# A minibinder against a CGNR zinc finger protein

An arginine projects from a helix just beyond a cluster of cysteines in the target, a zinc finger CGNR domain-containing protein from Mumia. The starting 67-residue minibinder surrounds it with acidic side chains and a phenylalanine, drawn from its first and third helices.

Target sequence: MHALTPDDVARLVNEWGTRARAEAGEDADPYPEPGSVGLPDGTEVDVLVRTADRLQTVFAASTPEQRIRRLDGLIAEAGLSVHLHGDDAGRAREEWEPASPADAVLVAALHTLTDVVVARGAAVLGVCEGVECVDVWIDGPRGRPRRYCCSQCGGRVRVAAHRRRNRLDER

Starting binder: MLTEFQKEAIEDLLEFIENYDESKKEYIKNLSFAEKRHMRKELKIFSEYAGDEISEELYEEILELLK

Predicted starting complex, target first:
Amino acid sequence: MHALTPDDVARLVNEWGTRARAEAGEDADPYPEPGSVGLPDGTEVDVLVRTADRLQTVFAASTPEQRIRRLDGLIAEAGLSVHLHGDDAGRAREEWEPASPADAVLVAALHTLTDVVVARGAAVLGVCEGVECVDVWIDGPRGRPRRYCCSQCGGRVRVAAHRRRNRLDER
Amino acid sequence: MLTEFQKEAIEDLLEFIENYDESKKEYIKNLSFAEKRHMRKELKIFSEYAGDEISEELYEEILELLK
């Protein structure tokens, strides 16, 4: 299984996850093609939904410390093994292998999230605080602490708050 | 009944669609995935409540760009 990008992991959770789809009104909509997150066309939808829902629990944990514990718990549940593969130059790469083929996408995503958390801490993972949105996000390498999946979602919240403060001027 | 957020989204999309041109098309192409997903959610609301304000051809074009 080729590594998923952090964006691919967030897209998986938001486009296949039960909570994100329900909040977006997408319960009855077709799922995206697996290729949109770099996965083979034959990847089963039920596998992606289950994977997305398990990953969502990492982002939704209340504190960075709890996110780390949930991520570690999923790693333990997957029963994965690590193998080293060498090349002719004596360099090695690690491969995270699932105990079950059904967990291949999960293990790839767990590897990506682990790399992110090890490098940048677990505060870079979160859930949108926007109105009618529970999309997950992974922060970029720089910037202010994130509260929203995107600036447009945050913009809706800020405009609404401004309008509520100004209603005293109604004529 | 529409929420204030939904009304705002419909108003913004109506202006966007009324002024649609090549620069708007490039704007959509340059959105991040998260921004595209946000716009898809708002376009769904728009189509439900103001769908007669957009041609079927343009609606499908924007949907395709947002994938």
């Amino acid at each position: 299984m080729h590594a998923l990008t952090p964006d691919d992991v967030a897209r998986l959770v938001n486009e296949w996850g039960t909570r994100a789809r329900a909040e977006a009104g997408e319960d009855a909509d077709p799922y995206p093609e697996p290729g949109s997150v770099g996965l083979p066309d034959g990847t089963e939808v039920d596998v992606l939904v289950r994977t997305a829902d398990r990953l969502q629990t990492v982002f939704a944990a209340s504190t960075p410390e709890q996110r780390i514990r949930r991520l570690d718990g999923l790693i333990a549940e997957a029963g994965l093994s690590v193998h080293l593969h060498g090349d002719d130059a004596g360099r090695a790469r690690e491969e995270w292998e699932p105990a079950s083929p059904a967990d291949a996408v999960l293990v790839a995503a767990l590897h990506t999230l682990t790399d992110v958390v090890v490098a940048r801490g677990a505060a870079v993972l979160g859930v949108c605080e926007g109105v009618e949105c529970v999309d997950v996000w992974i922060d970029g390498p720089r910037g202010r602490p994130r509260r929203y999946c995107c600036s447009q979602c945050g913009g809706r919240v800020r405009v609404a708050a401004h309008r509520r403060r100004n209603r005293l001027d109604e004529r | 009944m529409l929420t204030e957020f939904q009304k705002e989204a419909i108003e913004d999309l109506l202006e966007f669609i009324e002024n649609y041109d090549e620069s708007k098309k490039e704007y959509i192409k340059n959105l991040s995935f998260a921004e595209k997903r946000h716009m898809r959610k708002e376009l769904k609301i728009f189509s439900e409540y103001a769908g007669d304000e957009i041609s079927e051809e343009l609606y499908e074009e924007i949907l395709e760009l947002l994938k």

All complexes here are modeled, so both structures and binding outcomes are predictions rather than measurements. Each variant makes substitutions in the reference, meaning the best binder so far.

## Helix 1 and the cysteine cluster

Glu4→Tyr + Ala9→Asp gives a predicted loss of affinity. Tyr4 finds no stable partner, while Asp9 forms a salt bridge with target Arg156. Binder Asp12 loses its own bridge to that arginine, and helix 3 sheds packing on target Gln152 and Cys153, so the new pairing may simply displace better ones.

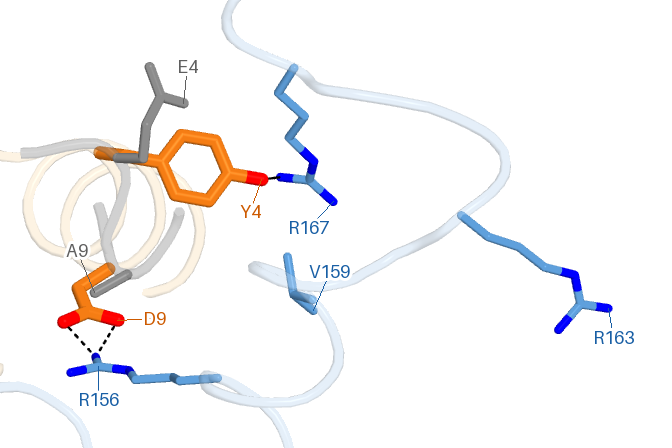
Glu4→Tyr + Ala9→Asp near target Arg156, Arg163 and Arg167, with old side chains gray, new ones orange and target residues blue. Only one of the repeated predictions is pictured each time, with dashes for its possible hydrogen bonds; the description keeps to bonds found in a majority of the models.

With Phe5→Trp + His38→Asp, predicted affinity falls sharply. In the reference, Phe5 rests against target Val131, Arg156 and Ala160, and His38 on helix 3 covers target Cys150, Gln152 and Cys153. The variant cannot be placed reliably; the bulkier ring, the new charge or both could be responsible.

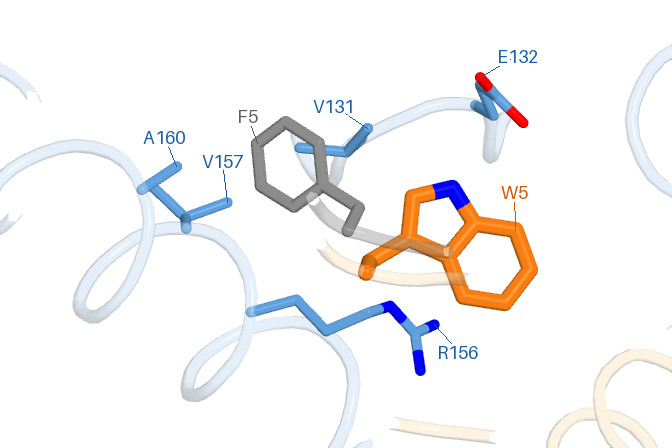
Phe5→Trp beside target Val131, Arg156 and Ala160.

Predicted binding is also much weaker for Phe5→Lys + Ala34→Thr + Ile45→His. No convincing complex emerges. Ala34 only grazes the target and Ile45 has no lasting contact, which makes the exchange of a packed ring for a charge the likeliest cause, though it is not isolated.

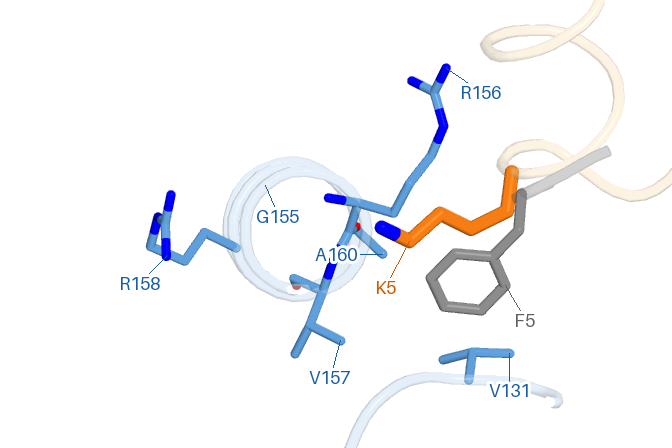
Phe5→Lys, superimposed on the reference pose, near target Val131, Arg156 and Ala160.

Phe5→Asp + Ala9→Trp weakens predicted binding. Neither new side chain holds onto the target, the binder shifts, and its Asp12 and Glu42 lose their bridges to target Arg156. A ring one turn along the helix apparently does not replace the missing one.

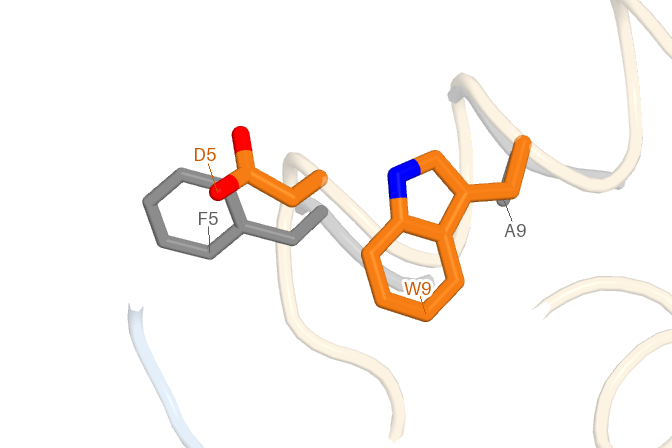
Phe5→Asp + Ala9→Trp, with the reference binder superimposed on the new pose.

Glu35→Asp leaves predicted affinity about level. Glu35 leans on target Gln152; the shorter acid also touches target Cys150 and hydrogen-bonds to Gln152 and the Ser151 backbone. These contacts do not explain the lack of benefit, and Glu35 stays.

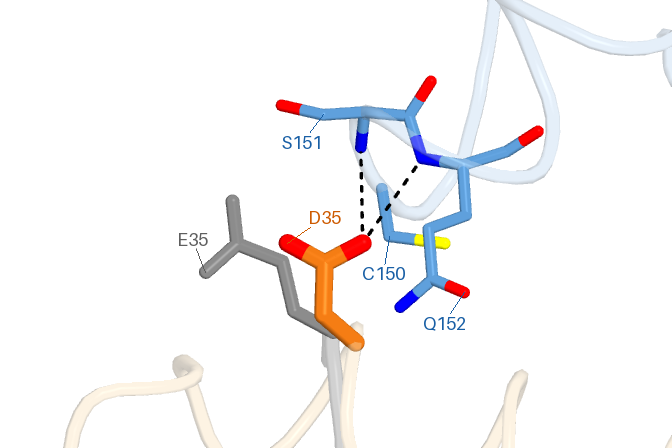
Glu35→Asp beside target Cys150, Ser151 and Gln152.

Phe5→Asn + Ala9→Gln + Ala34→Met brings a large predicted loss. The binder's placement becomes uncertain. Asparagine probably cannot reproduce the phenyl ring's packing, and methionine may crowd target Cys149 and Cys150, which Ala34 just brushes.

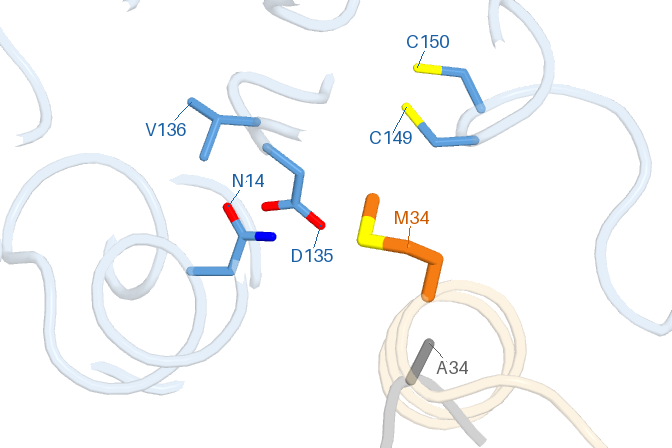
Ala34→Met near target Asn14, Asp135, Cys149 and Cys150.

For Glu8→Arg + Asp12→Gln, predicted affinity falls. Both original acids pair with target Arg156, whereas Arg8 merely skims target Gly155 and Val159 and Gln12 makes no persistent contact. Binder Glu42 also loses its bridge, and Phe5 some packing, suggesting that negative charge helps seat helix 1 on this basic surface.

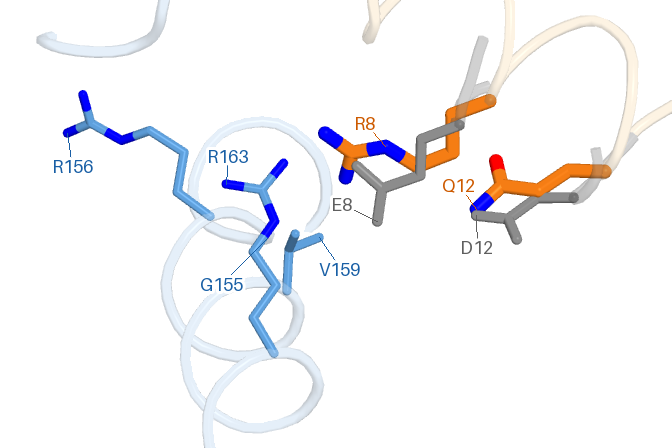
Glu8→Arg + Asp12→Gln near target Gly155, Arg156, Val159 and Arg163.

## Helix 3 and the target's N-terminal region

Glu4→Val + Arg37→Glu + Arg40→Ser makes predicted binding far weaker. In the reference, Arg37 hydrogen-bonds to the backbone of target Asn14 and Ala20 and pairs with target Glu26 and Asp135, while Arg40 pairs with target Glu15. The variant has no dependable binding mode. Glu4 is peripheral, so removing the arginines and pointing an acid at an acidic patch is the more plausible explanation.

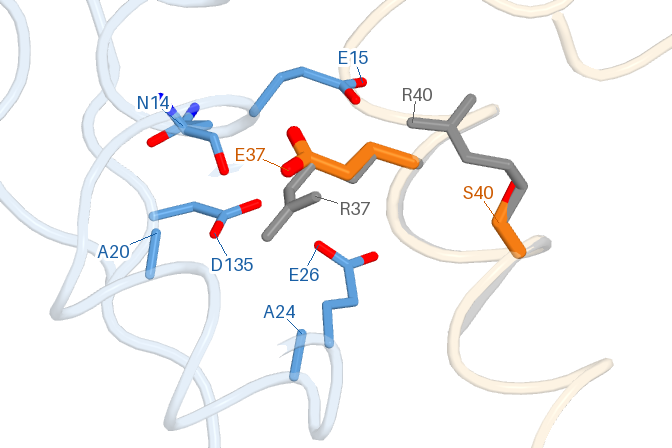
Arg37→Glu + Arg40→Ser, overlaid on the reference pose, near target Glu15, Glu26 and Asp135.

Phe33→Trp yields a predicted gain. Phenylalanine lies against target Arg11 and Glu15; tryptophan spreads over target Asp7, Ala10, Arg11 and Asn14 and hydrogen-bonds to Asp7. The indole's broader face and NH donor seem well suited to this partly polar helix. This variant becomes the reference.

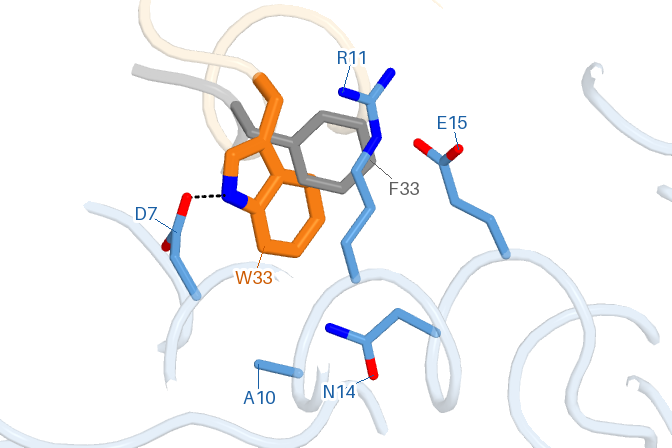
Phe33→Trp beside target Asp7, Ala10, Arg11, Asn14 and Glu15.

Glu53→Leu makes no appreciable difference to predicted binding. This far along helix 3, neither side chain engages the target steadily, and the substitution is not kept.

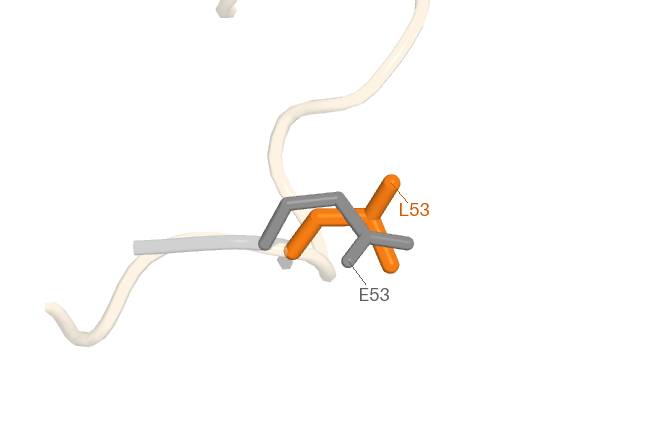
Glu53→Leu, with no target residue close enough to show.

Lys41→Asn causes a steep fall in predicted affinity. Lysine lies over target Ala24 and bridges to target Asp135, while asparagine hydrogen-bonds to target Glu26 instead. The binder moves. Its Trp33 and His38 pick up contacts, but His38 comes off target Gln152, Arg37 loses packing on target Asp135, and even distant Asp12 releases target Arg156. The lysine's reach and charge probably help set the orientation of the whole binder.

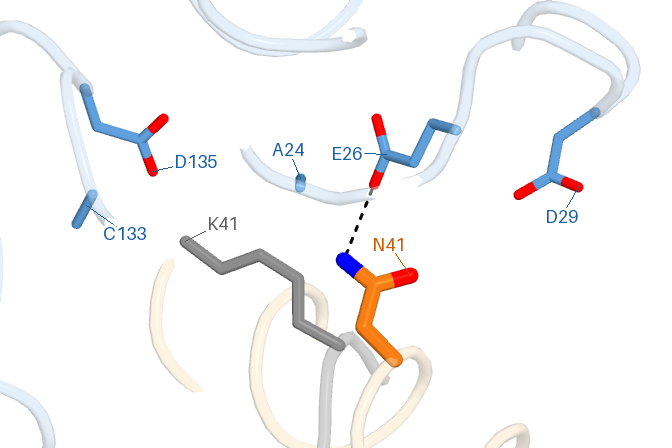
Lys41→Asn near target Ala24, Glu26 and Asp135.

Predicted affinity rises with His38→Tyr + Leu63→Tyr. Tyr38 keeps the histidine's packing on target Cys150, Gln152 and Cys153 and extends to Arg156. On helix 4, where leucine had no regular partner, Tyr63 hydrogen-bonds to target Glu26 and Asp29. Binder Arg40 and Lys41 also gain bridges to target Glu26 and Glu23, respectively. Either tyrosine could account for the gain, and both join Trp33 in the reference.

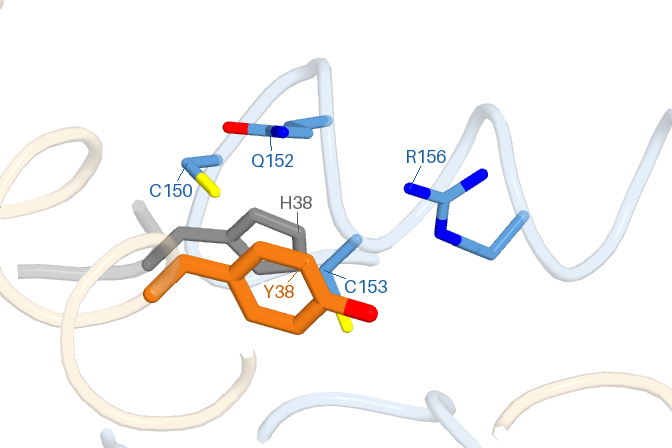
His38→Tyr beside target Cys150, Gln152, Cys153 and Arg156.

## Across the faces of helices 1 and 3

Phe5→Tyr + Gln6→Arg + Ala9→Val strengthens predicted binding. Tyr5 keeps a ring against target Val131 and Arg156, trading Val157 and Ala160 for Glu132. Arg6 bridges to that same target glutamate, where glutamine had no stable contact, and Val9 settles against target Arg156, which alanine hardly reached. Binder Tyr38 loses its contact with target Arg156, and Lys41 its bridge to target Glu23. The added pairing and packing may outweigh those losses, though the contributions cannot be separated. All three substitutions are carried forward.

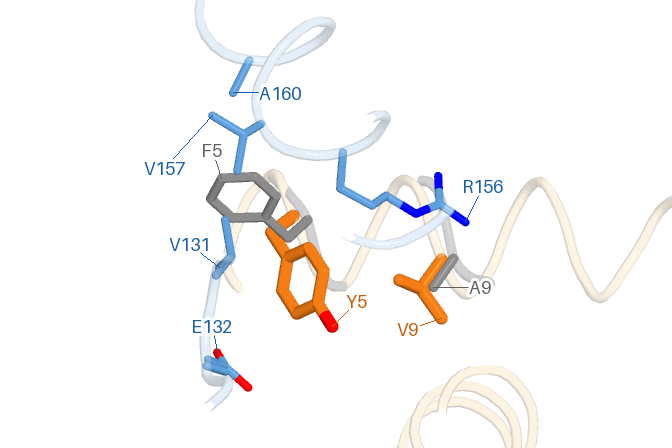
Phe5→Tyr + Ala9→Val near target Val131, Glu132 and Arg156.

Trp33→Glu + Lys41→Tyr + Lys44→His produces a large predicted loss. The reference has Trp33 on the target's N-terminal helix, Lys41 over target Ala24, and Lys44 touching target Gly25 and pairing with Asp29. No reliable arrangement is found for the variant, plausibly because it gives up the indole and makes helix 3 more negative opposite an acidic surface.

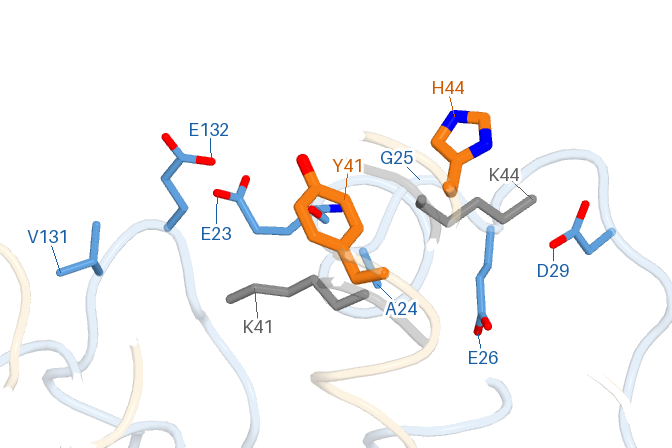
Lys41→Tyr + Lys44→His, placed on the reference pose, near target Ala24, Gly25, Glu26 and Asp29.

With Glu8→Ile, predicted affinity is essentially unchanged. In this reference, Glu8 contacts target Val159 and bridges to target Arg163. Isoleucine packs against both and against target Ala160, while binder Glu4 takes over the bridge, which may compensate for the missing charge. Glu8 is retained.

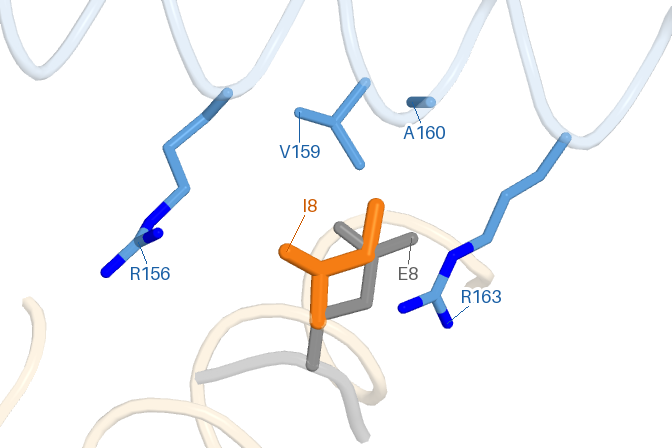
Glu8→Ile beside target Val159, Ala160 and Arg163.

Glu35→Lys leaves predicted binding much weaker. Glutamate sits against target Gln152, and with lysine no credible complex forms. Since aspartate was tolerated earlier, charge is a reasonable explanation: this position faces the start of a target helix, where exposed backbone NH groups tend to favor an acid.

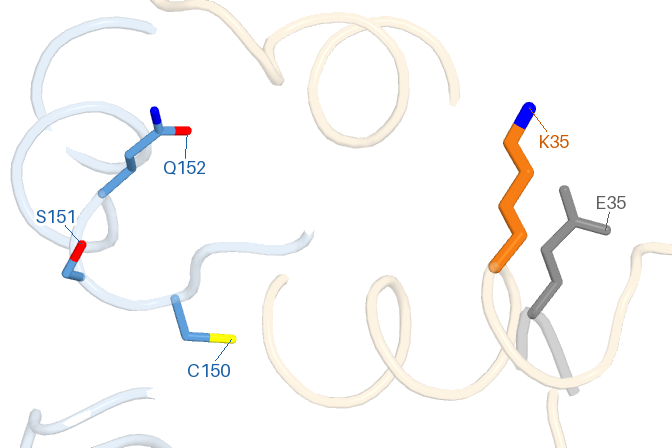
Glu35→Lys near target Cys150, Ser151 and Gln152.

## The whole interface

The best design carries Phe5→Tyr + Gln6→Arg + Ala9→Val + Phe33→Trp + His38→Tyr + Leu63→Tyr. Its predicted binding is far stronger than the starting binder's, and its interface is modeled with confidence.

Final binder: MLTEYRKEVIEDLLEFIENYDESKKEYIKNLSWAEKRYMRKELKIFSEYAGDEISEELYEEIYELLK

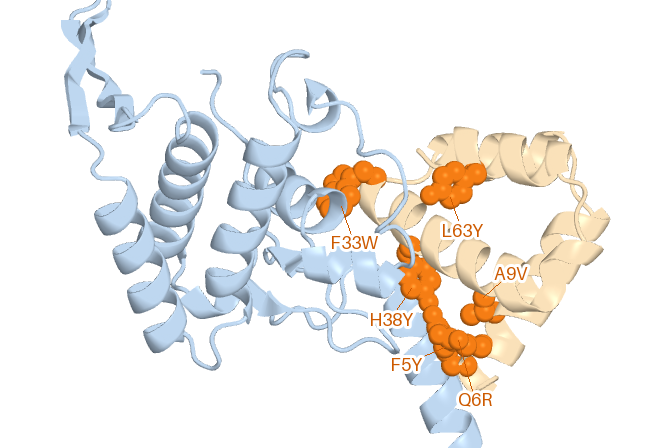
The final complex, with the target pale blue, the binder pale orange and the substituted side chains as orange spheres.

On helix 1, the predictions favor phenylalanine or tyrosine at position 5, against target Val131 and Arg156, with Arg6 reaching target Glu132 and a compact hydrophobic residue at 9. Every other replacement at 5 belonged to a predicted loss, although none was tried alone. Binder Asp12 and, from helix 3, Glu42 supply acids for target Arg156, while position 8 accepts glutamate or isoleucine.

On helix 3, they favor tryptophan at 33, the only gain traced to a single substitution, an acid at 35, and long basic side chains at 37, 40, 41 and 44 facing the target's acidic patch. Tyrosine at 38, over the cysteine cluster, is favored together with Tyr63 on helix 4. The clearest things to avoid are lysine at 35 and asparagine at 41. The combined variants also argue against charged or small polar residues at 5, and against stripping positive charge from the basic face of helix 3.